The starting design is a nanobody that sits against the COQ10 START domain-containing coenzyme Q-binding protein of Amnimonas aquatica, touching it with all three CDR loops.

Target sequence: MPRMLLLACLAALPAAWMPAAWSSDWALRKQDSERDIRVYQRDRDDSAYDDLYAVTHMPGSVAQVEAVLADVPAMPEWASRVTHARVLKRQSSEAWIYMQYKLPYPFRARDAVVRLRRSQDDGAVTIRSQSVSGWIAAQPERLRMTNMQTTWKLSPAGGNQVRVELWGSGEPGGLKIAAGKVR

Starting nanobody: QVQLVESGGGSVQPGESLRLSCQASGRISKLNMIAWYRQAPGKQRELVARIINTTSTYYGDSAWGRFTISRDNTRNTVYLQMTSLNVEDTAVYYCNGIRFSPFLPDLIYEYWGRGTQVTVSS

The two are predicted to dock like this:
């Protein structure tokens, strides 16, 4: 199924060489030519976090690809580090979702509550995601992610393909380790 | 793309010290974890030491009490100070860096150096 290949592959790509074709401060950091996936970062001198841009093309319609993203409880099936996801509320073109994810040992697991806002123009769908507070109490086992935003754009790309783009930015704070031994 | 380059390896006698360096082409302050691994002939790669942020350190059993990992963000370098070396420390030593994306849960960048040889023999 395209949904499992698209989202899992974006998350697990190996490092790639950097071409000079992107001269606007974006640098290619990961590439999978077989799946047509490219991941770029733009350096930020004032932050520990770079901006993220990722792009891929996949077969199907915008509606089909959006349906995979909108099936929030199924995220663990295609995003290997997502351990739980559920919808807290839907209202008009907005939704609030809760997500939990694991990181490799020794990092603490994470969670987030995000507000999604959907818009559509000329057959393209844009989903803006922003972390929010006040919905679910933080848990001691997980680090609550804050101050993040992402934008997904799904647009027709000709030839029965969809261009899937993702931008990410923010200041989510530092990483912390799980409780463990210190020698 | 971040590249990690190790240096400081060489041949020494038992009981002597070496300091390994790992220099990054990008800013090491943006790596979430930096580690030294080693692989001796015929053995699996093992964790020697790691540092998270600037102060959270961990040492493998073979390194505890003898080795110190540190990082200098202004020189863009991570060090492994090794003291009281013995023959069992003979290995290729690798620098490893990990960076997580907060925006895509499964996106992890992992970087490895080419390694530097440490040989301890009398």
């Amino acid at each position: 199924m395209p949904r499992m290949l698209l989202l899992a592959c974006l998350a697990a790509l190996p490092a790639a060489w950097m071409p000079a074709a992107w001269s606007s401060d974006w640098a290619l950091r990961k590439q999978d030519s077989e799946r047509d996936i490219r991941v770029y970062q733009r350096d930020r001198d004032d932050s520990a976090y770079d901006d993220l841009y990722a792009v891929t093309h996949m077969p199907g319609s915008v509606a089909q690809v959006e349906a995979v993203l909108a099936d929030v409880p199924a995220m663990p099936e295609w995003a290997s580090r997502v351990t739980h996801a559920r919808v807290l509320k839907r209202q008009s073109s907005e939704a609030w979702i809760y997500m939990q994810y694991k990181l490799p040992y020794p990092f603490r697991a994470r969670d987030a509550v995000v507000r999604l806002r959907r818009s559509q123009d000329d057959g393209a769908v844009t989903i803006r995601s922003q972390s929010v507070s006040g919905w679910i109490a933080a848990q001691p086992e997980r680090l609550r992610m804050t101050n993040m935003q992402t934008t997904w754009k799904l647009s027709p790309a000709g030839g029965n393909q969809v261009r899937v783009e993702l931008w990410g930015s923010g200041e989510p704070g530092g990483l912390k380790i799980a409780a463990g031994k210190v020698r | 793309q971040v590249q990690l380059v190790e240096s400081g390896g060489g041949s020494v006698q038992p009981g002597e010290s070496l300091r390994l360096s790992c220099q990054a082409s990008g800013r090491i302050s943006k790596l979430n974890m930096i580690a030294w691994y080693r692989q001796a002939p015929g053995k699996q790669r093992e964790l020697v030491a790691r540092i998270i942020n600037t102060t959270s350190t961990y040492y493998g059993d073979s390194a505890w009490g003898r080795f110190t990992i540190s990082r200098d963000n202004t020189r863009n370098t991570v060090y492994l100070q090794m003291t009281s070396l013995n023959v069992e420390d003979t290995a290729v030593y690798y620098c490893n860096g990990i960076r997580f994306s907060p925006f895509l849960p499964d996106l992890i960048y992992e970087y490895w150096g080419r390694g530097t040889q440490v040989t301890v023999s009398s």

Every structure and outcome here comes from computation, and none from measurement. Residues are numbered sequentially along each chain, not by an antibody scheme.

In the starting model, binder R27, K30 and R99 form salt bridges with an acidic target loop carrying D43, D45 and D50. Binder M33, I52 and F100 gather around target F107. At the tip of CDR3, F103 and L104 lie against the target's strands near L52. Each step mutates the incumbent, meaning the best design so far.

Step 1. Does making N32Q, N53D and D106E together help, hurt or change nothing?

Prediction: It helps, and all three mutations carry forward. The longer amide of Q32 leaves target L175 for Y49 and F107 and hydrogen-bonds to the target's A48 backbone. D53 forms a salt bridge with target R110, where asparagine only grazed L175. E106 keeps the aspartate's hydrogen bonds to target S80 and R81. The new polar links may explain the gain, but the pose shifts and no single mutation can take the credit.

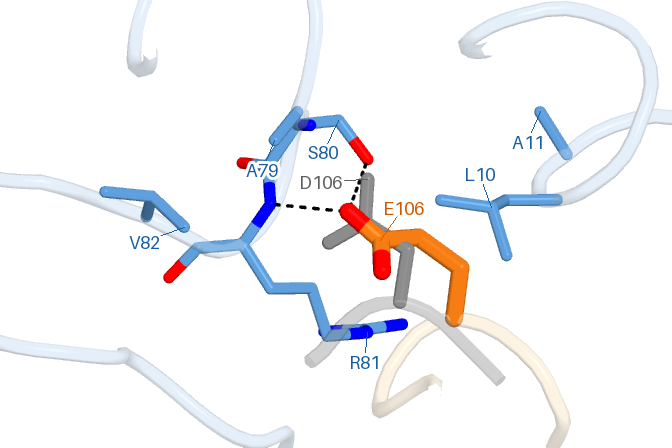
D106E beside target L10, S80 and R81, with the old side chain gray, the new one orange and target residues blue. In every panel, a dashed line is a polar contact in that particular model; the discussion ignores those that don't recur across predictions.

Step 2. Do R27K, F100L and L107A make the association less stable?

Prediction: Yes, it becomes less stable, and the incumbent stays. In CDR1, arginine bridges target D43 and D45, while lysine reaches only D45. In CDR3, L100 keeps target F107 but loses L103, and A107 gives up the leucine's contact with target K30. The pose shifts, and these small losses may add up.

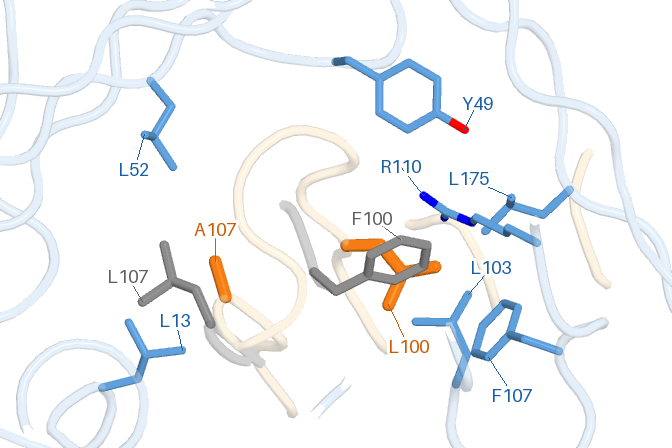
F100L and L107A, with target L52, L103 and F107.

Step 3. Is the nanobody a weaker binder with Q32M, F100L and P102K?

Prediction: Yes, far weaker, and the variant is dropped. It has no reliable pose, so only the old contacts offer clues. Methionine cannot replace the hydrogen bond from Q32 to the target backbone, and lysine brings a charge where P102 rests against target Y49 and P172. Either could be costly.

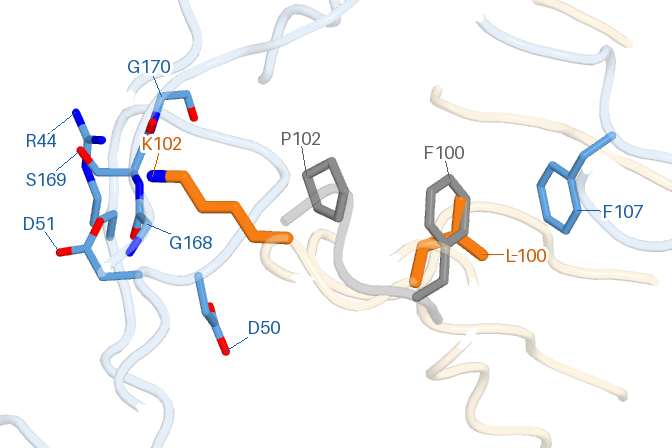
P102K and F100L laid onto the earlier design's pose, near target D50, D51 and F107.

Step 4. What do F100T and L104F mean for binding?

Prediction: Decline. The incumbent stays. As the pose shifts, the small, polar T100 retains only target F107. Binder L104 touches target L10, L52 and L166, but the bulkier phenylalanine touches only L52. Thinner packing at these CDR3 positions is a plausible cause.

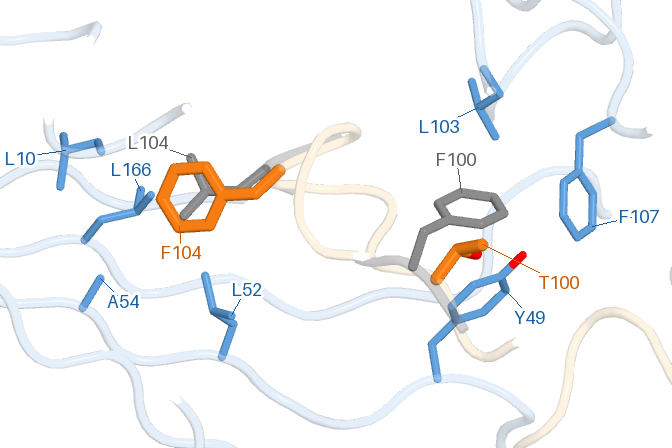
L104F and F100T among target L10, L52, L103, F107 and L166.

Step 5. How do R27H, R50L and F100M rate: helpful, harmful or neutral?

Prediction: Harmful, so none is kept. The variant's placement is uncertain. Histidine, being mostly uncharged, probably pairs less well with target D43 and D45. In CDR2, leucine cannot make the hydrogen bond that R50 gives target Y105. The effect of methionine replacing the ring beside target F107 cannot be separated from these.

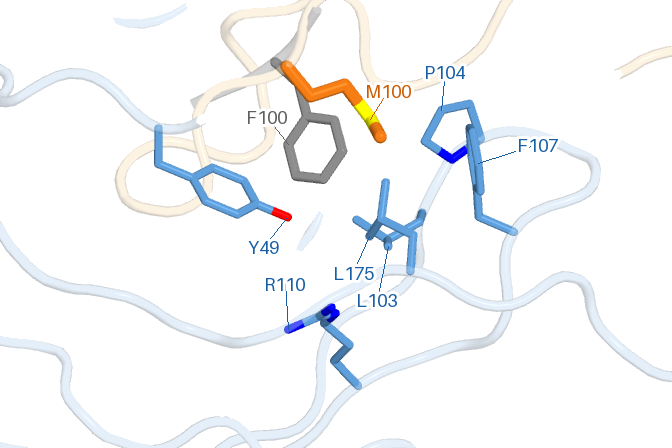
F100M with target L103, P104 and F107.

Step 6. Does I108M alone destabilize the complex?

Prediction: Yes, the complex becomes less stable, and isoleucine stays. Both side chains at this CDR3 position lie against target P104. The pose shifts, and binder R27 even gains a hydrogen bond to the backbone of target D45. The contacts do not explain the loss.

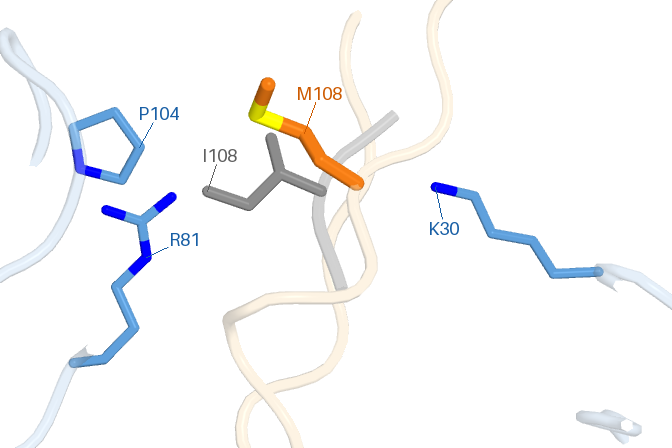
I108M near target K30, R81 and P104.

Step 7. Would T54S, F103V and L104E make this a weaker binder?

Prediction: Yes, a much weaker one, and the incumbent stands. No dependable pose emerges. In the incumbent, T54 has no lasting target contact, but the F103 ring spans target L52, M148, T150, G168 and S169. Valine is probably too small to cover that surface, and glutamate at 104 would put a charge among the target's leucines.

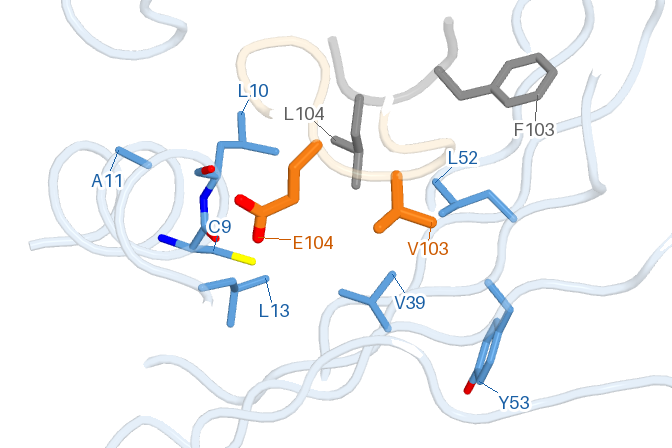
F103V and L104E laid onto the earlier design's pose, near target L10, V39 and L52.

Step 8. Briefly, what is the binding consequence of T55G, L104K and E106D?

Prediction: Steep decline. The variant cannot be placed with confidence and is discarded. Binder T55 has no steady partner, and aspartate at 106 bonds to target S80 and R81 in the starting design. Suspicion therefore falls on L104K, which offers another charge, now positive, to target L10, L52 and L166.

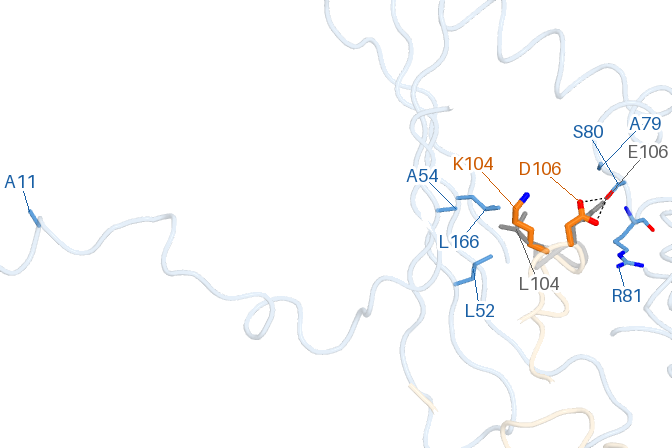
E106D and L104K with target L52, S80, R81 and L166.

Step 9. Do F103T, L104F and E106D help, hurt or leave binding alone?

Prediction: They hurt badly, and the incumbent remains. The pose is unresolved. Phenylalanine at 104 and aspartate at 106 each appear in earlier designs with defined poses, which points tentatively to F103T. A short, polar threonine is a poor substitute for a broad ring against target L52 and M148.

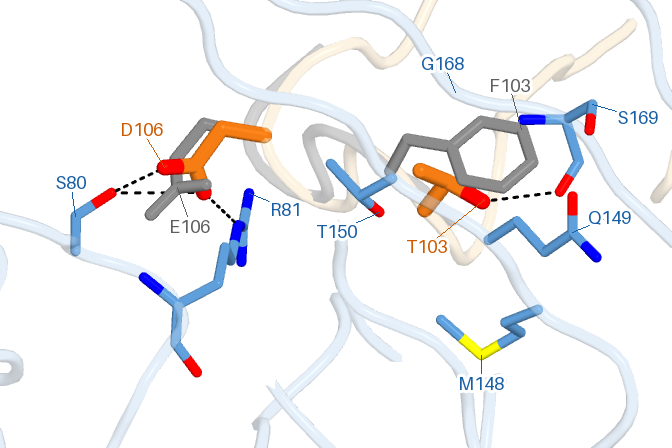
F103T and E106D with target S80, R81, M148 and T150.

Step 10. Is the association less stable with L104Q by itself?

Prediction: Yes, far less stable, so leucine is retained. This mutation alone leaves the model without a trustworthy pose. Glutamine is uncharged and close to leucine in size, which suggests that polarity is enough to spoil the fit against target L10, L52 and L166. That reading also suits the glutamate and lysine variants.

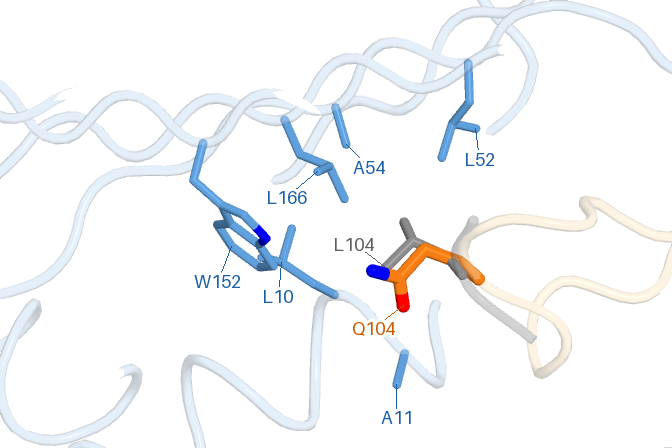
L104Q with target L10, L52 and L166.

Step 11. Might M33S, T55G and E106D weaken the binder?

Prediction: No, it is about equivalent, and the incumbent stays. In CDR1, S33 keeps target F107 but loses P106. G55, like threonine, has no steady contact, and D106 preserves the hydrogen bonds to target S80 and R81. In the shifted pose, binder R50 loses its bond to target Y105 while binder Y58 gains packing there. Tolerance of T55G and E106D further implicates L104K in step 8.

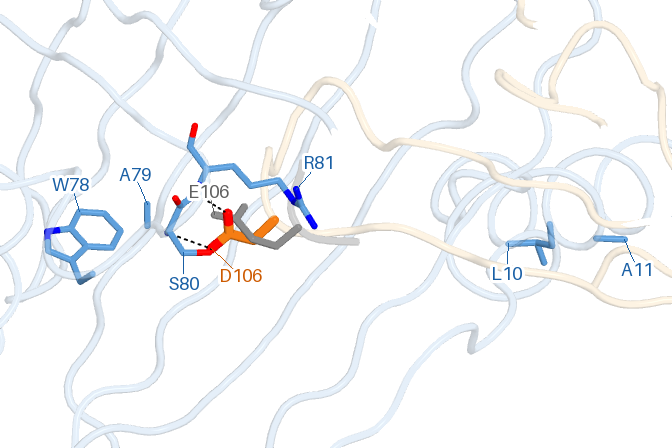
E106D beside target L10, S80 and R81.

Step 12. What verdict describes the effect of M33A, S101N and Y109D on binding?

Prediction: Improvement. All three join the incumbent. In CDR3, Y109 leans on target K30, whereas D109 forms a salt bridge with neighboring target R29. A33 keeps target F107 and releases P106, which binder I98 picks up as the pose shifts. N101, like serine, only brushes the target. The new charge pair is a plausible contributor, though it is not tested alone.

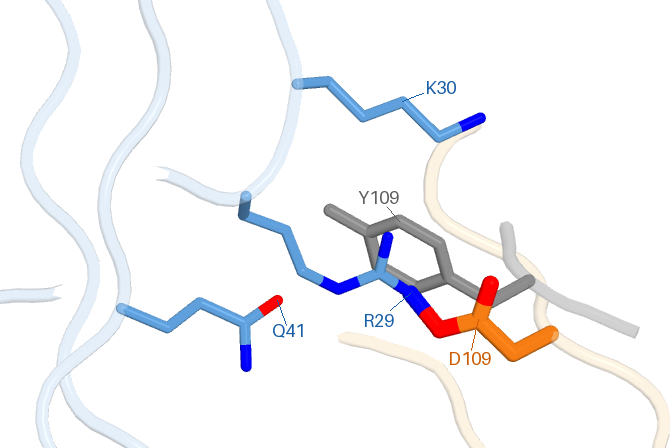
Y109D with target R29, K30 and Q41.

Step 13. Are S29P, Q32E and R99K helpful, harmful or neutral?

Prediction: Very harmful, and none carries forward. With no credible pose, the reasons are conjecture. Proline may distort CDR1 where S29 touches target I177. Glutamate lacks the hydrogen-bond donor that Q32 can offer the target's A48 backbone, and it adds negative charge near an acidic loop. Lysine keeps the charge of R99 but may meet target D50 less well.

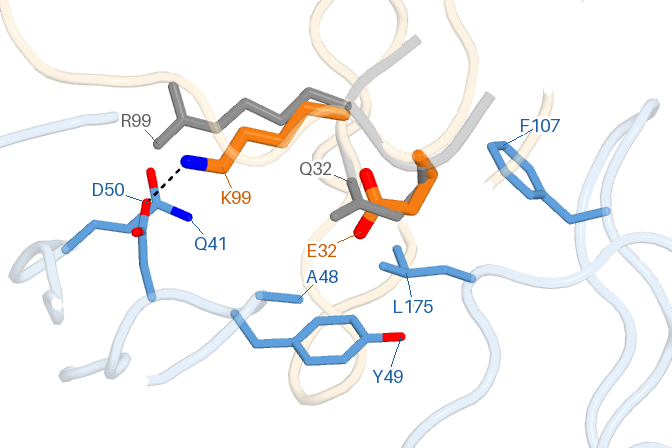
Q32E and R99K with target A48, Y49, D50 and F107.

Step 14. Does P102I make the complex less stable?

Prediction: No, it becomes more stable, and the mutation is kept. Proline at this CDR3 position touches target Y49, M148 and P172. Isoleucine holds those and adds target L103 and M145, suggesting that it fills this nonpolar patch better. Elsewhere, binder R99 gains a salt bridge with target D43 and binder N101 a hydrogen bond to target Q41, although binder Q32 loses target Y49.

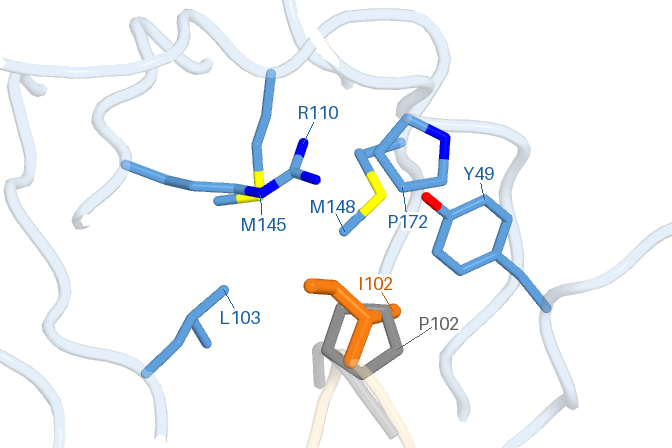
P102I among target Y49, L103, M145, M148 and P172.

Step 15. Do R27F, Q32G and L107F give a weaker binder?

Prediction: Yes, a far weaker one, so the incumbent holds. F27 lies along target D46, S47 and A48 but forfeits the arginine's salt bridge to D45. G32 loses the hydrogen bond to target A48, and binder F107 trades target K30 for W17. The pose shifts and binder K30 parts from target D50. New contacts elsewhere apparently cannot compensate for these polar anchors in CDR1.

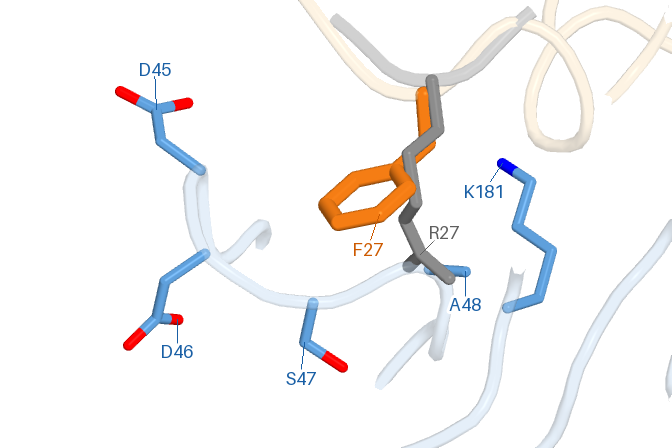
R27F near target D45, D46, S47 and A48, with the old binder laid onto the new pose.

Step 16. What follows for binding from R27H, R50S and Y58F?

Prediction: Decline. All three are set aside. None of the new side chains holds a steady target contact. Position 27 loses its salt bridge with target D45, position 50 its hold on target Y105 and P106, and position 58 its packing against target I177. The lost arginine contacts may matter most, echoing step 5.

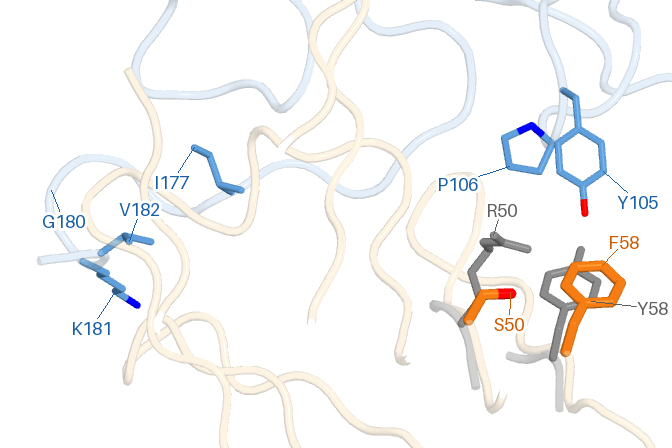
Y58F and R50S with target Y105, P106 and I177.

Step 17. Does the pair Y58N and F100I help, hurt or make no difference?

Prediction: It helps, and the variant becomes the incumbent. N58 lets go of target I177, so that contact seems dispensable. I100 keeps target F107 and exchanges L103 for P104, whereas leucine and threonine at this position hold only F107. Binder D53 regains its salt bridge with target R110, while binder I102 loses target Y49 and M148. Isoleucine's shape may suit this loop, but either mutation could be responsible.

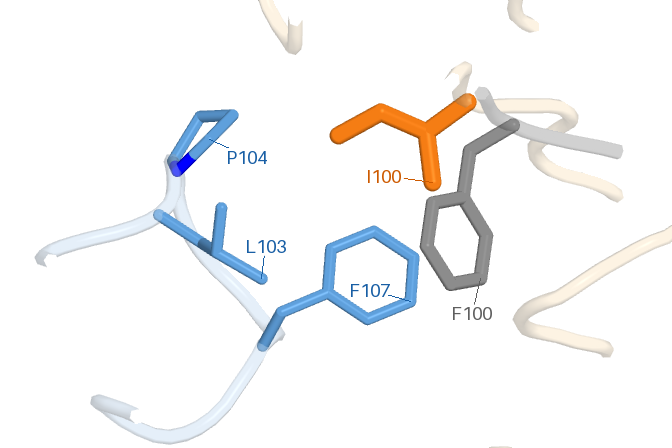
F100I beside target L103, P104 and F107.

Step 18. Do T55V, R99A and N101F destabilize the association?

Prediction: Yes, greatly, and the incumbent stays. Alanine removes the salt bridges from R99 to target D43 and D50, along with its packing against target A20 and W22. F101 touches target Q41 but cannot make the asparagine's hydrogen bonds to that residue and the D51 backbone. The pose shifts, and these losses probably outweigh the new contact between V55 and target L175.

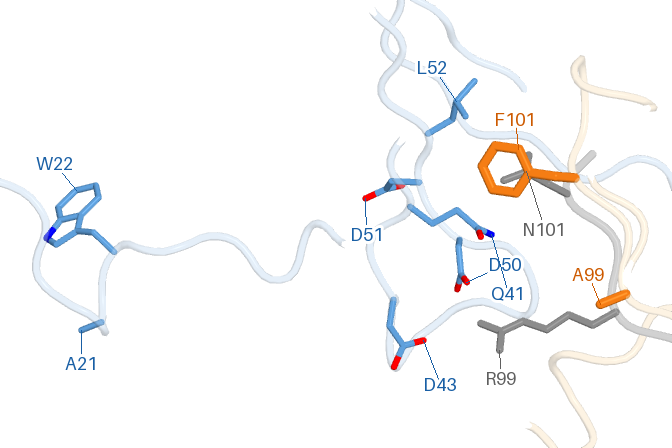
N101F and R99A with target W22, Q41, D43, D50 and D51.

The best design overall is the incumbent from step 17, predicted to bind far better than the start and modelled with a confident interface. It carries N32Q, M33A, N53D, Y58N, F100I, S101N, P102I, D106E and Y109D.

Final nanobody: QVQLVESGGGSVQPGESLRLSCQASGRISKLQAIAWYRQAPGKQRELVARIIDTTSTNYGDSAWGRFTISRDNTRNTVYLQMTSLNVEDTAVYYCNGIRINIFLPELIDEYWGRGTQVTVSS

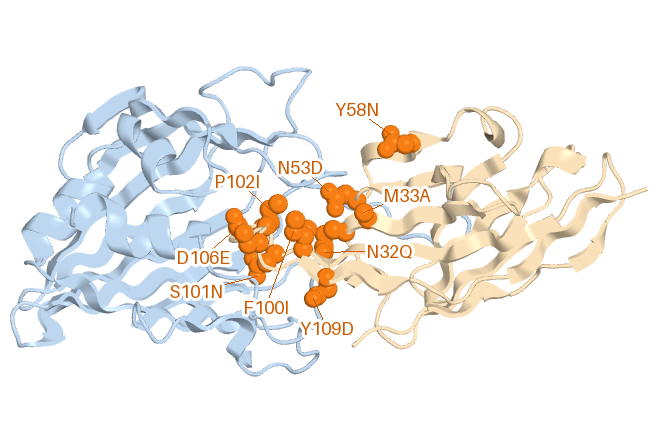
The whole final complex, with the target pale blue, the binder pale orange and side chains that differ from the start as orange spheres.

What does this target want from a binder?

The predictions favor a hydrophobic CDR3 tip: a broad ring at 103 against target L52 and M148, leucine at 104 beside target V39 and L52, and isoleucine at 102 reaching target L103 and M145. Single mutations support I102 over proline, L104 over glutamine and I108 over methionine. Position 100, beside target F107, need not be aromatic, since isoleucine serves there.

Around that tip, they favor matched charges and hydrogen bonds, though this evidence comes from combined mutations. Binder R27, K30 and R99 meet target D43, D45 and D50, while binder D53, E106 and D109 pair with target R110, R81 and R29, respectively. Amides at 32 and 101 bond to the target backbone, and R50 bonds to target Y105. Positions 33 and 58 appear to accept smaller side chains, and 106 either acid.

Above all, the predictions disfavor polar or charged residues at binder position 104. Designs that shrink F103, put lysine at 102, replace Q32 or N101, or give up the arginines at 27, 50 or 99 are also predicted to bind more weakly.